# Recognition of a Pandoraea XRE family regulator by an antibody Fv

The target was an XRE family transcriptional regulator from Pandoraea.

Target sequence: MTIHHTHQLAILGEILIHSRHAKHLTTAELASHLNRPESFVIEYESGEYRLDLPELVDIADALGIDIVELVNLYQQRIWLSTARS

Starting Fv, numbered sequentially along each chain: VH: EVQLLESGGGLVQPGGSLRLSCAASGFTYSNIGLSWVRQAPGKGLEWVSSIIIPTGTTYYADSVKGRFTISRDNSKNTLYLQMNSLRAEDTAVYYCARPVPVDNDPDRTEMVWGQGTTVTVSS VL: QAVLTQPASLSASPGASASLTCTLRSGLNVDANIIYWYQQKPGSPPQYLLRYLSDSDKQQGSGVPSRFSGSKDASANAGILLISGLQSEDEADYYCMILYNNRLVFGGGTKLTVL

A model of the two together, with the target as the first chain:
Amino acid sequence: MTIHHTHQLAILGEILIHSRHAKHLTTAELASHLNRPESFVIEYESGEYRLDLPELVDIADALGIDIVELVNLYQQRIWLSTARS
Amino acid sequence: EVQLLESGGGLVQPGGSLRLSCAASGFTYSNIGLSWVRQAPGKGLEWVSSIIIPTGTTYYADSVKGRFTISRDNSKNTLYLQMNSLRAEDTAVYYCARPVPVDNDPDRTEMVWGQGTTVTVSS
Amino acid sequence: QAVLTQPASLSASPGASASLTCTLRSGLNVDANIIYWYQQKPGSPPQYLLRYLSDSDKQQGSGVPSRFSGSKDASANAGILLISGLQSEDEADYYCMILYNNRLVFGGGTKLTVL
């Protein structure tokens, strides 16, 4: 049960969507590279699936992204984010 | 819509103190990095301090460490900068800077600056 | 060396284009940083123009004309602010900024003259 990370998961999903688009990959193509069903990619990109660290590292590798740079980018986006009152 | 208003600047002697405020209206603070940035006369922009919400972690430029303290009061939607042991080189316009949502969409934000408040430190 | 380097001045003719650069020092990767751009006219606070990470992850500031755009030159490790169709009111100081380790890091600014 997710408690209070819906916003953070959505931000991570957006970063991963943009990274996938930068590589010109469809969700199906990325899922094939990950050896996972396409629904896995759709769900983590929407924020409905909570990625663990091994999964995030596998995704970063498939997208050709340095995991440290990905985490820095996530932190930059969190800094920009706001929560509704 | 959302407005940032800095206040608390003025003329002060070296060694003196001032407390700057940045009030926001039209939005409530949550999950954002809040910053003070200054600009000395005829000079560029210089980052002074940030506070990270919700952790409350603070960061300072080396030039102000030990003398300045950033803080916030969420109940008043206000960011503060306590400036002690002021020096002539602290003379500047001080701005607060923060992300502000556009159209109440948390994914559409822009970094917004207030109008600034002027601090003059001179004998 | 400075974290972000901008040329001190740039001149261009009305109607032409200006390309303002913001170079990150060795050890920082422009492709992994959102580049923020600000315009400042004399006597006024800075005004947000845009931010750019990639063509799929960018934002234009409210009311900022579409002739302002961001890009990157990865081989130069630089963010780029392109201003097309230059107008006299574009004469201003331009600053780039990144958010890194919860700090705002500014370039030294470029004074754009339109003549």
């Amino acid at each position: 049960m997710t408690i209070h990370h819906t916003h953070q998961l959505a931000i991570l999903g957006e970063i991963l969507i943009h990274s996938r688009h930068a590589k010109h990959l469809t969700t199906a193509e990325l899922a094939s590279h990950l050896n996972r069903p396409e629904s896995f990619v759709i769900e983590y990109e929407s924020g409905e699936y909570r990625l663990d660290l091994p999964e995030l590292v596998d995704i970063a590798d498939a997208l050709g992204i340095d995991i440290v740079e990905l985490v820095n980018l996530y932190q930059q986006r969190i800094w920009l984010s706001t929560a509704r009152s | 819509e959302v407005q940032l208003l800095e206040s608390g600047g003025g003329l002060v002697q070296p060694g003196g103190s001032l407390r700057l405020s940045c009030a926001a209206s039209g939005f409530t603070y949550s999950n954002i990095g809040l910053s003070w940035v200054r600009q000395a006369p005829g000079k560029g922009l210089e980052w002074v301090s940030s506070i990270i919400i919700p952790t409350g972690t603070t960061y300072y430029a080396d030039s102000v460490k030990g003398r300045f303290t950033i803080s916030r009061d969420n109940s008043k939607n206000t960011l503060y900068l306590q400036m002690n042991s002021l020096r002539a080189e602290d003379t500047a316009v001080y701005y607060c800077a923060r992300p502000v949502p556009v159209d109440n969409d948390p994914d559409r934000t822009e970094m917004v600056w207030g109008q600034g408040t002027t601090v003059t430190v001179s004998s | 060396q400075a974290v972000l380097t901008q040329p001190a001045s740039l001149s261009a003719s009305p109607g032409a284009s200006a390309s303002l650069t913001c170079t990150l020092r060795s050890g920082l990767n422009v492709d992994a940083n959102i580049i923020y751009w600000y315009q400042q006219k004399p006597g006024s606070p800075p005004q947000y123009l845009l931010r750019y990470l990639s063509d799929s992850d960018k934002q234009q500031g409210s009311g900022v004309p579409s002739r302002f755009s961001g890009s990157k030159d990865a081989s130069a490790n630089a963010g780029i602010l392109l201003i097309s169709g230059l107008q006299s009111e574009d004469e201003a100081d331009y600053y780039c900024m990144i958010l890194y380790n919860n700090r705002l890091v500014f370039g030294g600014g470029t004074k754009l003259t339109v003549l």

All structures and binding outcomes described here were predicted by computation rather than measured.

## Along the target helix

The first mutant combined VH N31->L with VL L53->I. VH N31 had only grazed target S81, while VL L53 had rested against target L73. As a variant of the starting design, it was predicted to be a weaker binder. No reliable pose emerged, so neither replacement could be singled out, and neither was kept.

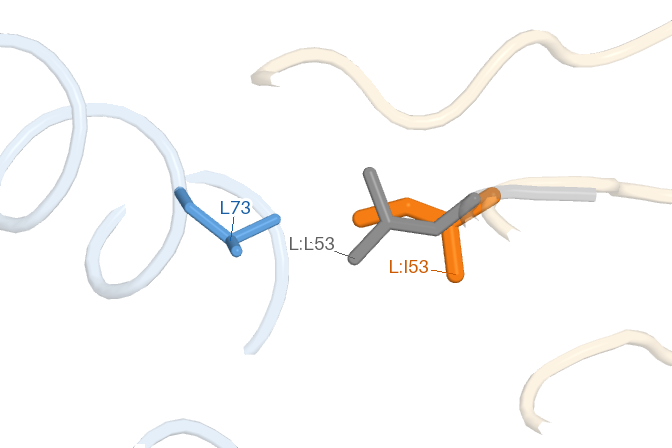
VL L53->I beside target L73, with the old side chain in gray, the new one in orange and target residues in blue. The close-ups each come from a single predicted structure, whose polar contacts are dashed; the text counts only contacts that most of the models share.

VL L99->S, in CDR-L3, exchanged a leucine that lay against target W79. Applied to the starting design, it yielded a looser binder in the prediction. The serine touched target Q76 and made backbone hydrogen bonds to target N72 and Q76, and VL N102 gained a hydrogen bond to target Q75. These polar contacts apparently did not repay the loss of a hydrophobic partner for the tryptophan.

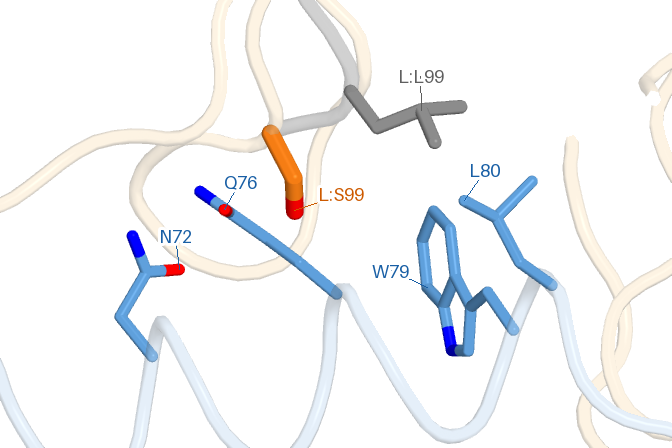
VL L99->S with target N72, Q76, W79 and L80.

VL L53->Y put an aromatic ring in place of the CDR-L2 leucine that met target L73. Its effect on predicted binding was detrimental. The tyrosine still met that residue, while VL I34 gained packing with target Q76 and VL N29 lost its packing with target E69. The bulkier side chain may have shifted the light chain's seat on the helix.

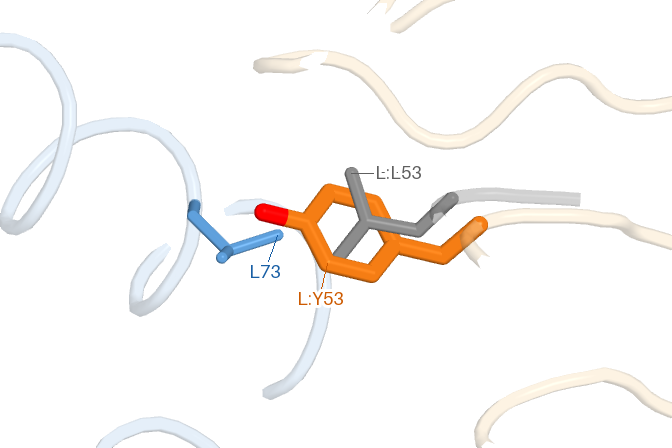
VL L53->Y beside target L73.

## The heavy chain around target W79

The next mutant paired VH S30->L with VH S35->K in CDR-H1. The first serine had brushed target T82 and A83, and the second target W79. The pair badly hurt predicted binding, and the starting design was retained. No dependable pose was obtained. A lysine charge near the tryptophan could have been costly to bury, but the replacements were not tested separately.

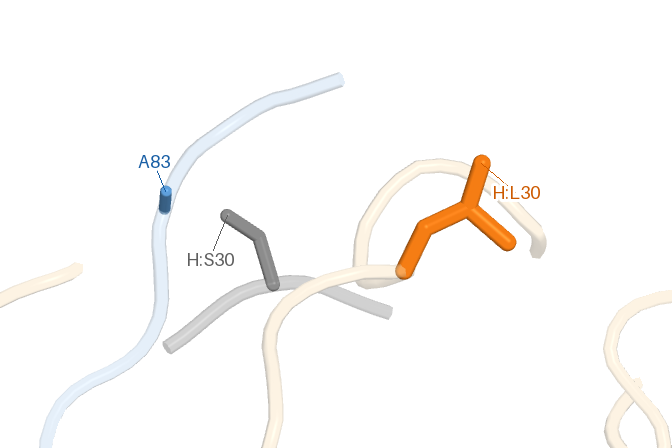
VH S30->L near target A83, with the mutant laid onto the earlier design's pose.

VH I32->Y changed a CDR-H1 residue that had leaned on S81 and T82 in the target's C-terminal tail. For this mutant, predicted binding was higher, and it became the best design so far. The tyrosine lay against target I78 and W79, at the end of the helix. Those large hydrophobic side chains probably offered a ring more surface to bury than the small polar ones had offered isoleucine.

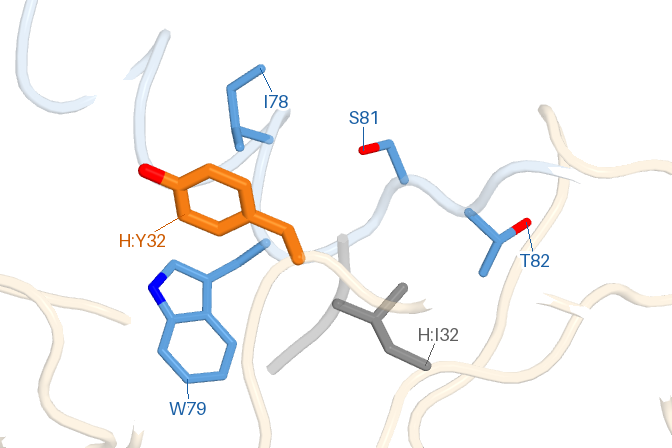
VH I32->Y with target I78, W79, S81 and T82.

VH I52->Y introduced another tyrosine, this time in CDR-H2, where isoleucine already contacted target W79. Set against the best design so far, its computed affinity came out about even, and isoleucine stayed. The ring reached target I78 as well as W79, but may have added little on a patch that VH Y32 already served.

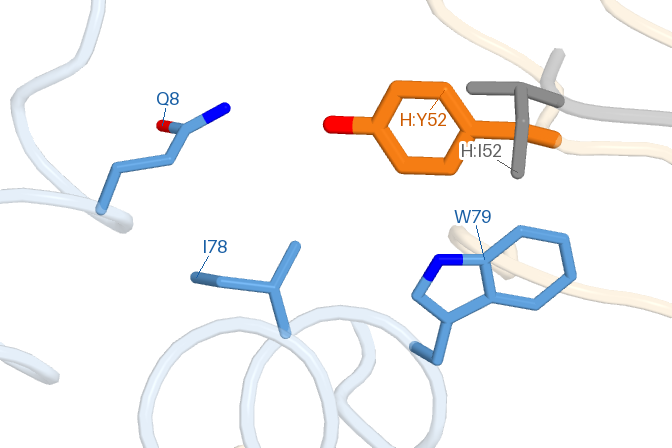
VH I52->Y with target Q8, I78 and W79.

VH L34->W enlarged a CDR-H1 residue that had made only glancing contact with target W79. This mutant was predicted to bind more weakly than the best design so far. The new tryptophan found no lasting contact with the target, and VH P106 lost its backbone hydrogen bond to target T82. The extra bulk may have disturbed the arrangement of the heavy-chain loops.

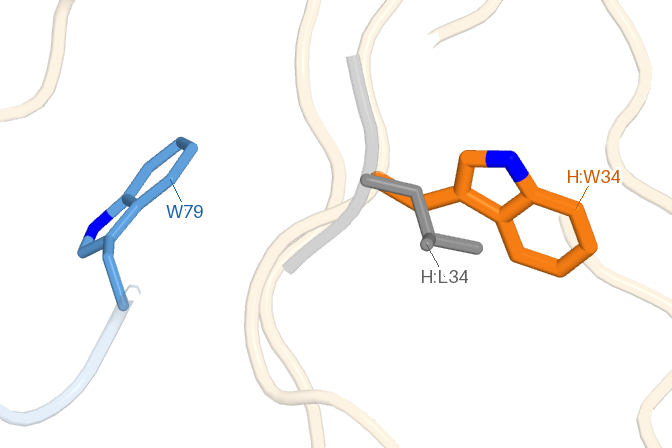
VH L34->W near target W79.

## The light chain at target L80 and L73

VL R51->F altered a framework arginine that rested on target L80 and, in the starting design, had lain near the like charge of target R77. The replacement yielded a looser modelled binder. Phenylalanine made no persistent target contact, although VH G33 gained a main-chain hydrogen bond with target W79 and VH M111 reached target L80. A rigid ring apparently could not follow the path of the long, flexible arginine.

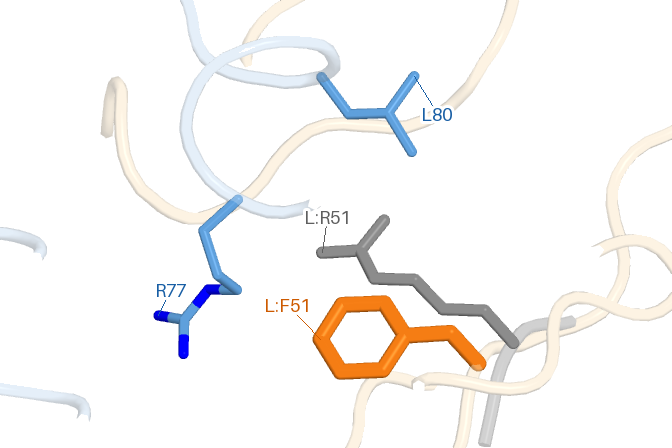
VL R51->F with target R77 and L80.

VL R51->L offered an aliphatic side chain for the same contact with target L80. The computed effect on binding was unfavorable. Leucine scarcely reached that residue. Together, the two mutants suggested that arginine's reach mattered more than any repulsion from target R77, since its long side chain can provide packing as well as charge.

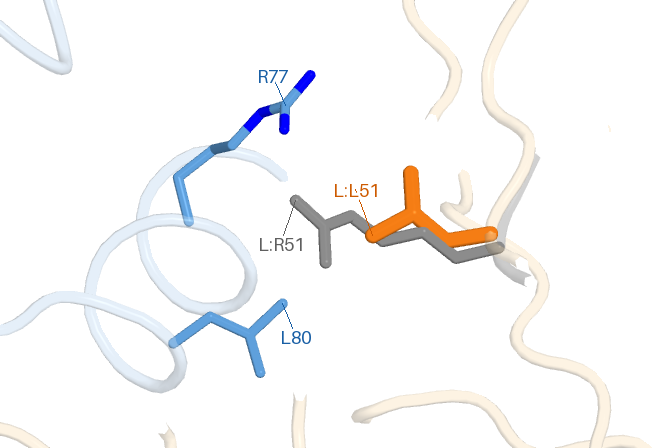
VL R51->L with target R77 and L80.

VL L53->I was then examined alone, at the leucine that adjoined target L73. It hurt predicted binding, and the best design so far stood. Isoleucine kept the same partner, so the contacts did not explain the loss. With tyrosine also disfavored, the site seemed to prefer the particular shape of leucine, which branches farther from the backbone than isoleucine does.

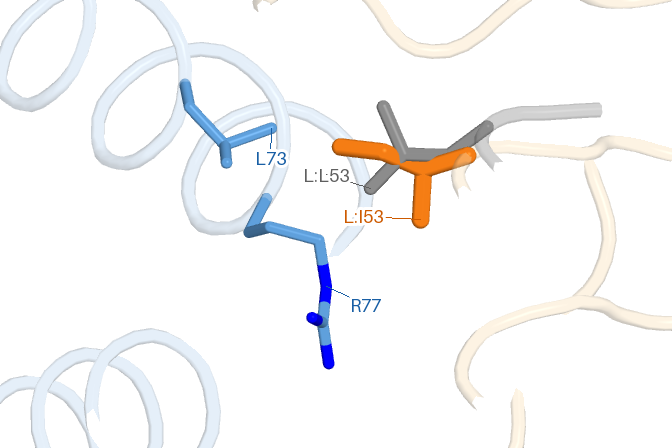
VL L53->I with target L73 and R77.

## The heavy-chain loops from helix to tail

VH G33->L added a side chain where glycine had only skimmed target W79. Predicted binding held about steady, and the replacement was not kept. The leucine and VL N102 both settled against target W79, and VL L99 reached target L80. Meanwhile, VH S50 lost its packing with target W79, as did VL R51 with target L80, so gains and losses plausibly cancelled.

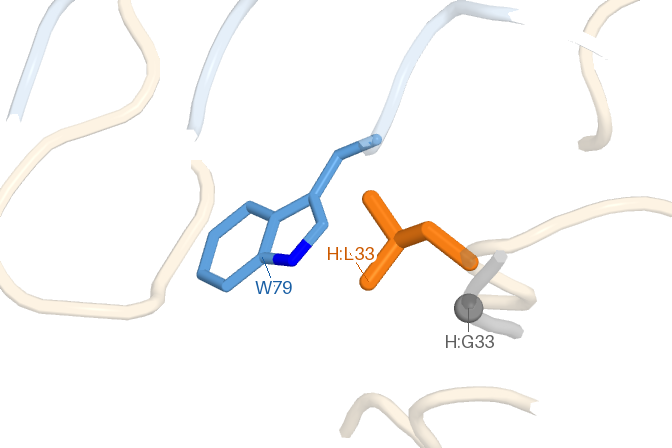
VH G33->L beside target W79.

VH L34->M came together with VH N104->P. The leucine had been at the margin of target W79, and the CDR-H3 asparagine had hydrogen-bonded to target R84. The mutant's predicted affinity came out far behind that of the best design so far, and it had no trustworthy pose. Proline removes hydrogen-bonding groups and restricts the backbone, which could have upset CDR-H3, but its share of the loss was not isolated.

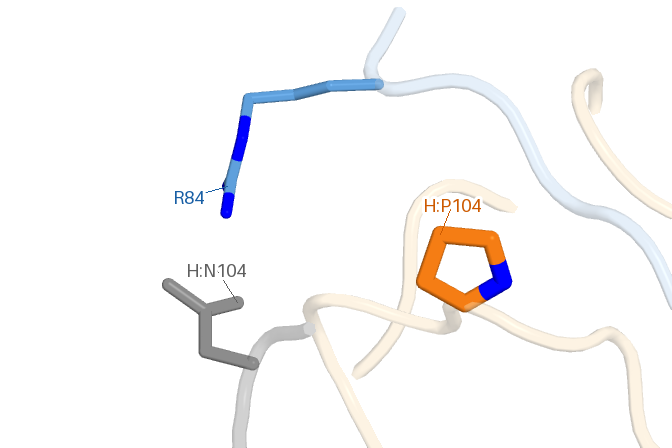
VH N104->P near target R84, with the mutant laid onto the earlier design's pose.

VH L34->S placed a small polar residue at that same marginal contact with target W79. This mutant was a stronger predicted binder than the best design so far, and the serine was carried forward alongside VH Y32. It hardly touched the tryptophan either, so direct contacts did not account for the gain. Given the opposite result with VH L34->W, a smaller side chain may have let CDR-H1 settle more favorably.

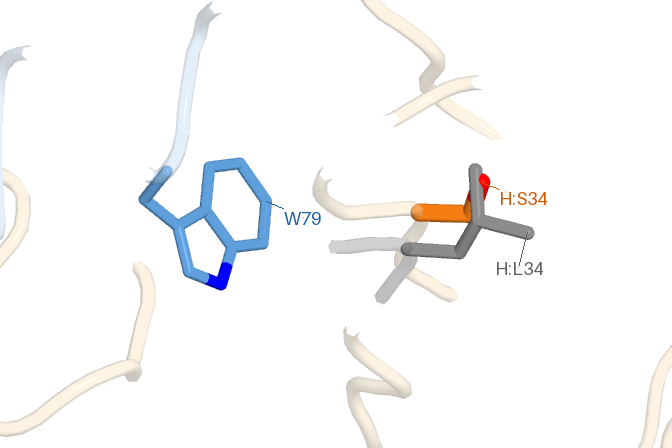
VH L34->S near target W79.

VH Y29->M replaced a CDR-H1 ring that lay against target T82 and R84. Applied to the new best design, it yielded a far looser binder in the prediction and was dropped. Methionine held no stable contact, VH S30 lost its main-chain hydrogen bond with target A83, and VH Y32 traded target W79 for T82. A new backbone hydrogen bond from VL L99 to target Q76 did not compensate. VH Y29 probably both held the tail and positioned its own neighbors.

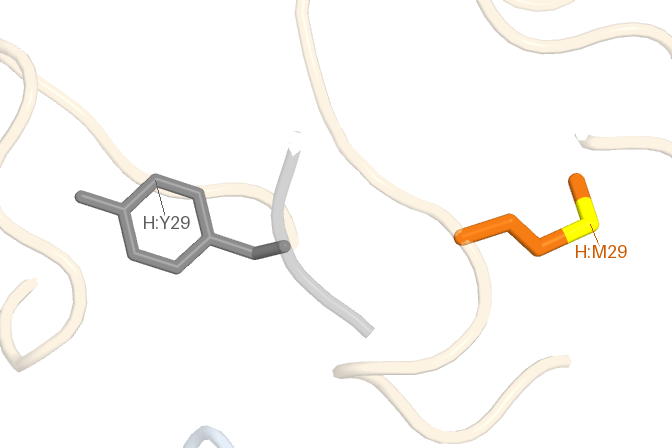
VH Y29->M, with the old binder laid onto the new pose and no target residue near enough to be drawn.

## The contacts at target A83, H18 and Q76

VH S30->F was combined with VL S56->L. VH S30 had bonded to the backbone of target A83 through both its main chain and its hydroxyl, while VL S56, in CDR-L2, had lightly touched target H18. The effect on predicted binding was favorable, and both replacements were kept. Phenylalanine preserved the main-chain bond, and leucine packed against target H18. Elsewhere, VL L99 gained a backbone hydrogen bond to target Q76, and VH Y29 lost its packing with target R84. Better coverage of the histidine ring was a plausible contribution, though neither replacement could be credited alone.

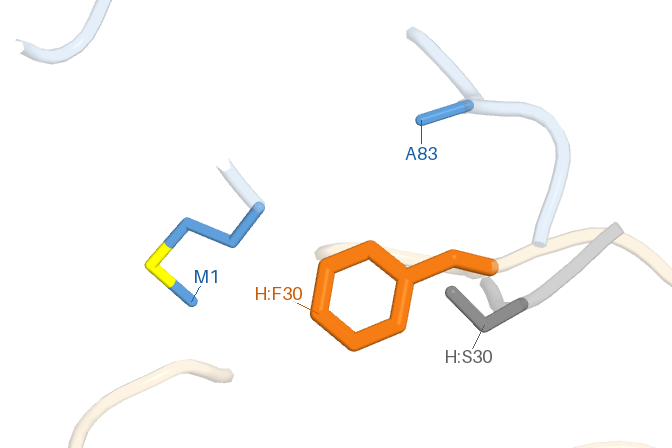
VH S30->F with target M1 and A83.

VL N33->T shortened a CDR-L1 residue that hydrogen-bonded to target N72 and Q76. It left predicted binding essentially unchanged, and asparagine stayed. Threonine only brushed target Q76, and VL L99 lost its bond to that glutamine. However, VL A32 gained a backbone hydrogen bond to it and VL I34 packed against it, so the neighbors appeared to make up the difference.

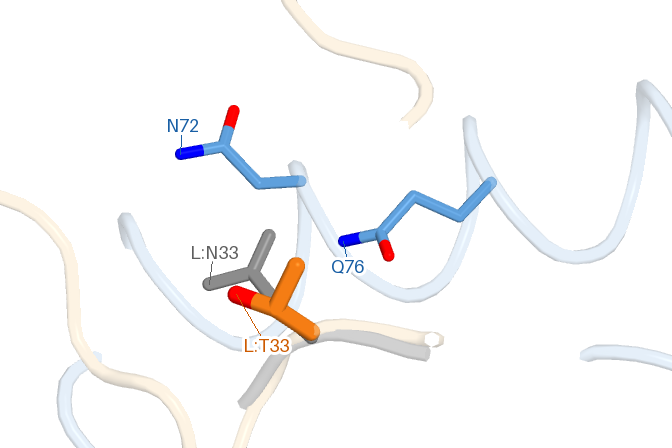
VL N33->T with target N72 and Q76.

## The interface as a whole

The best design overall carried VH S30->F, VH I32->Y, VH L34->S and VL S56->L. It was predicted to bind far better than the starting design, and its interface was modelled with confidence.

Its sequence: VH: EVQLLESGGGLVQPGGSLRLSCAASGFTYFNYGSSWVRQAPGKGLEWVSSIIIPTGTTYYADSVKGRFTISRDNSKNTLYLQMNSLRAEDTAVYYCARPVPVDNDPDRTEMVWGQGTTVTVSS VL: QAVLTQPASLSASPGASASLTCTLRSGLNVDANIIYWYQQKPGSPPQYLLRYLSDLDKQQGSGVPSRFSGSKDASANAGILLISGLQSEDEADYYCMILYNNRLVFGGGTKLTVL

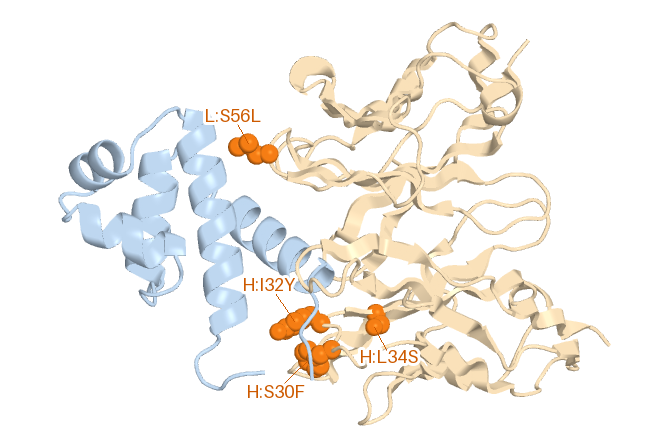
The whole final complex, with the target in pale blue, the binder in pale orange and the side chains that differ from the start as orange spheres.

The predictions favored a binder that surrounded target I78, W79 and L80 with nonpolar surface. Tyrosine at VH 32 covered target I78, while VH I52, VH P99, VH M111 and VL L99 gathered around target W79. VL Y36 and the long side chain of VL R51 met target L80. Farther out, leucine was preferred at VL 53 against target L73, and leucine at VL 56, against target H18, was favored in combination with phenylalanine at VH 30.

Along the target's tail, the favored design placed aromatic VH Y29 on T82 and VH F27 on R84, with a main-chain hydrogen bond from VH 30 to A83 and a small serine nearby at VH 34. Its polar contacts included VL N29 with target E69 and a salt bridge from VL D57 to target R77, though neither position was varied.

The predictions argued against shrinking VL L99 to serine, reshaping VL L53, exchanging VL R51 for a shorter hydrophobic residue, giving up the ring at VH 29 or placing tryptophan at VH 34. Lysine at VH 35 and proline at VH 104 were suspect, but only on the evidence of double mutants. Larger side chains at VH 33 or VH 52 brought no predicted gain once target W79 was already well surrounded.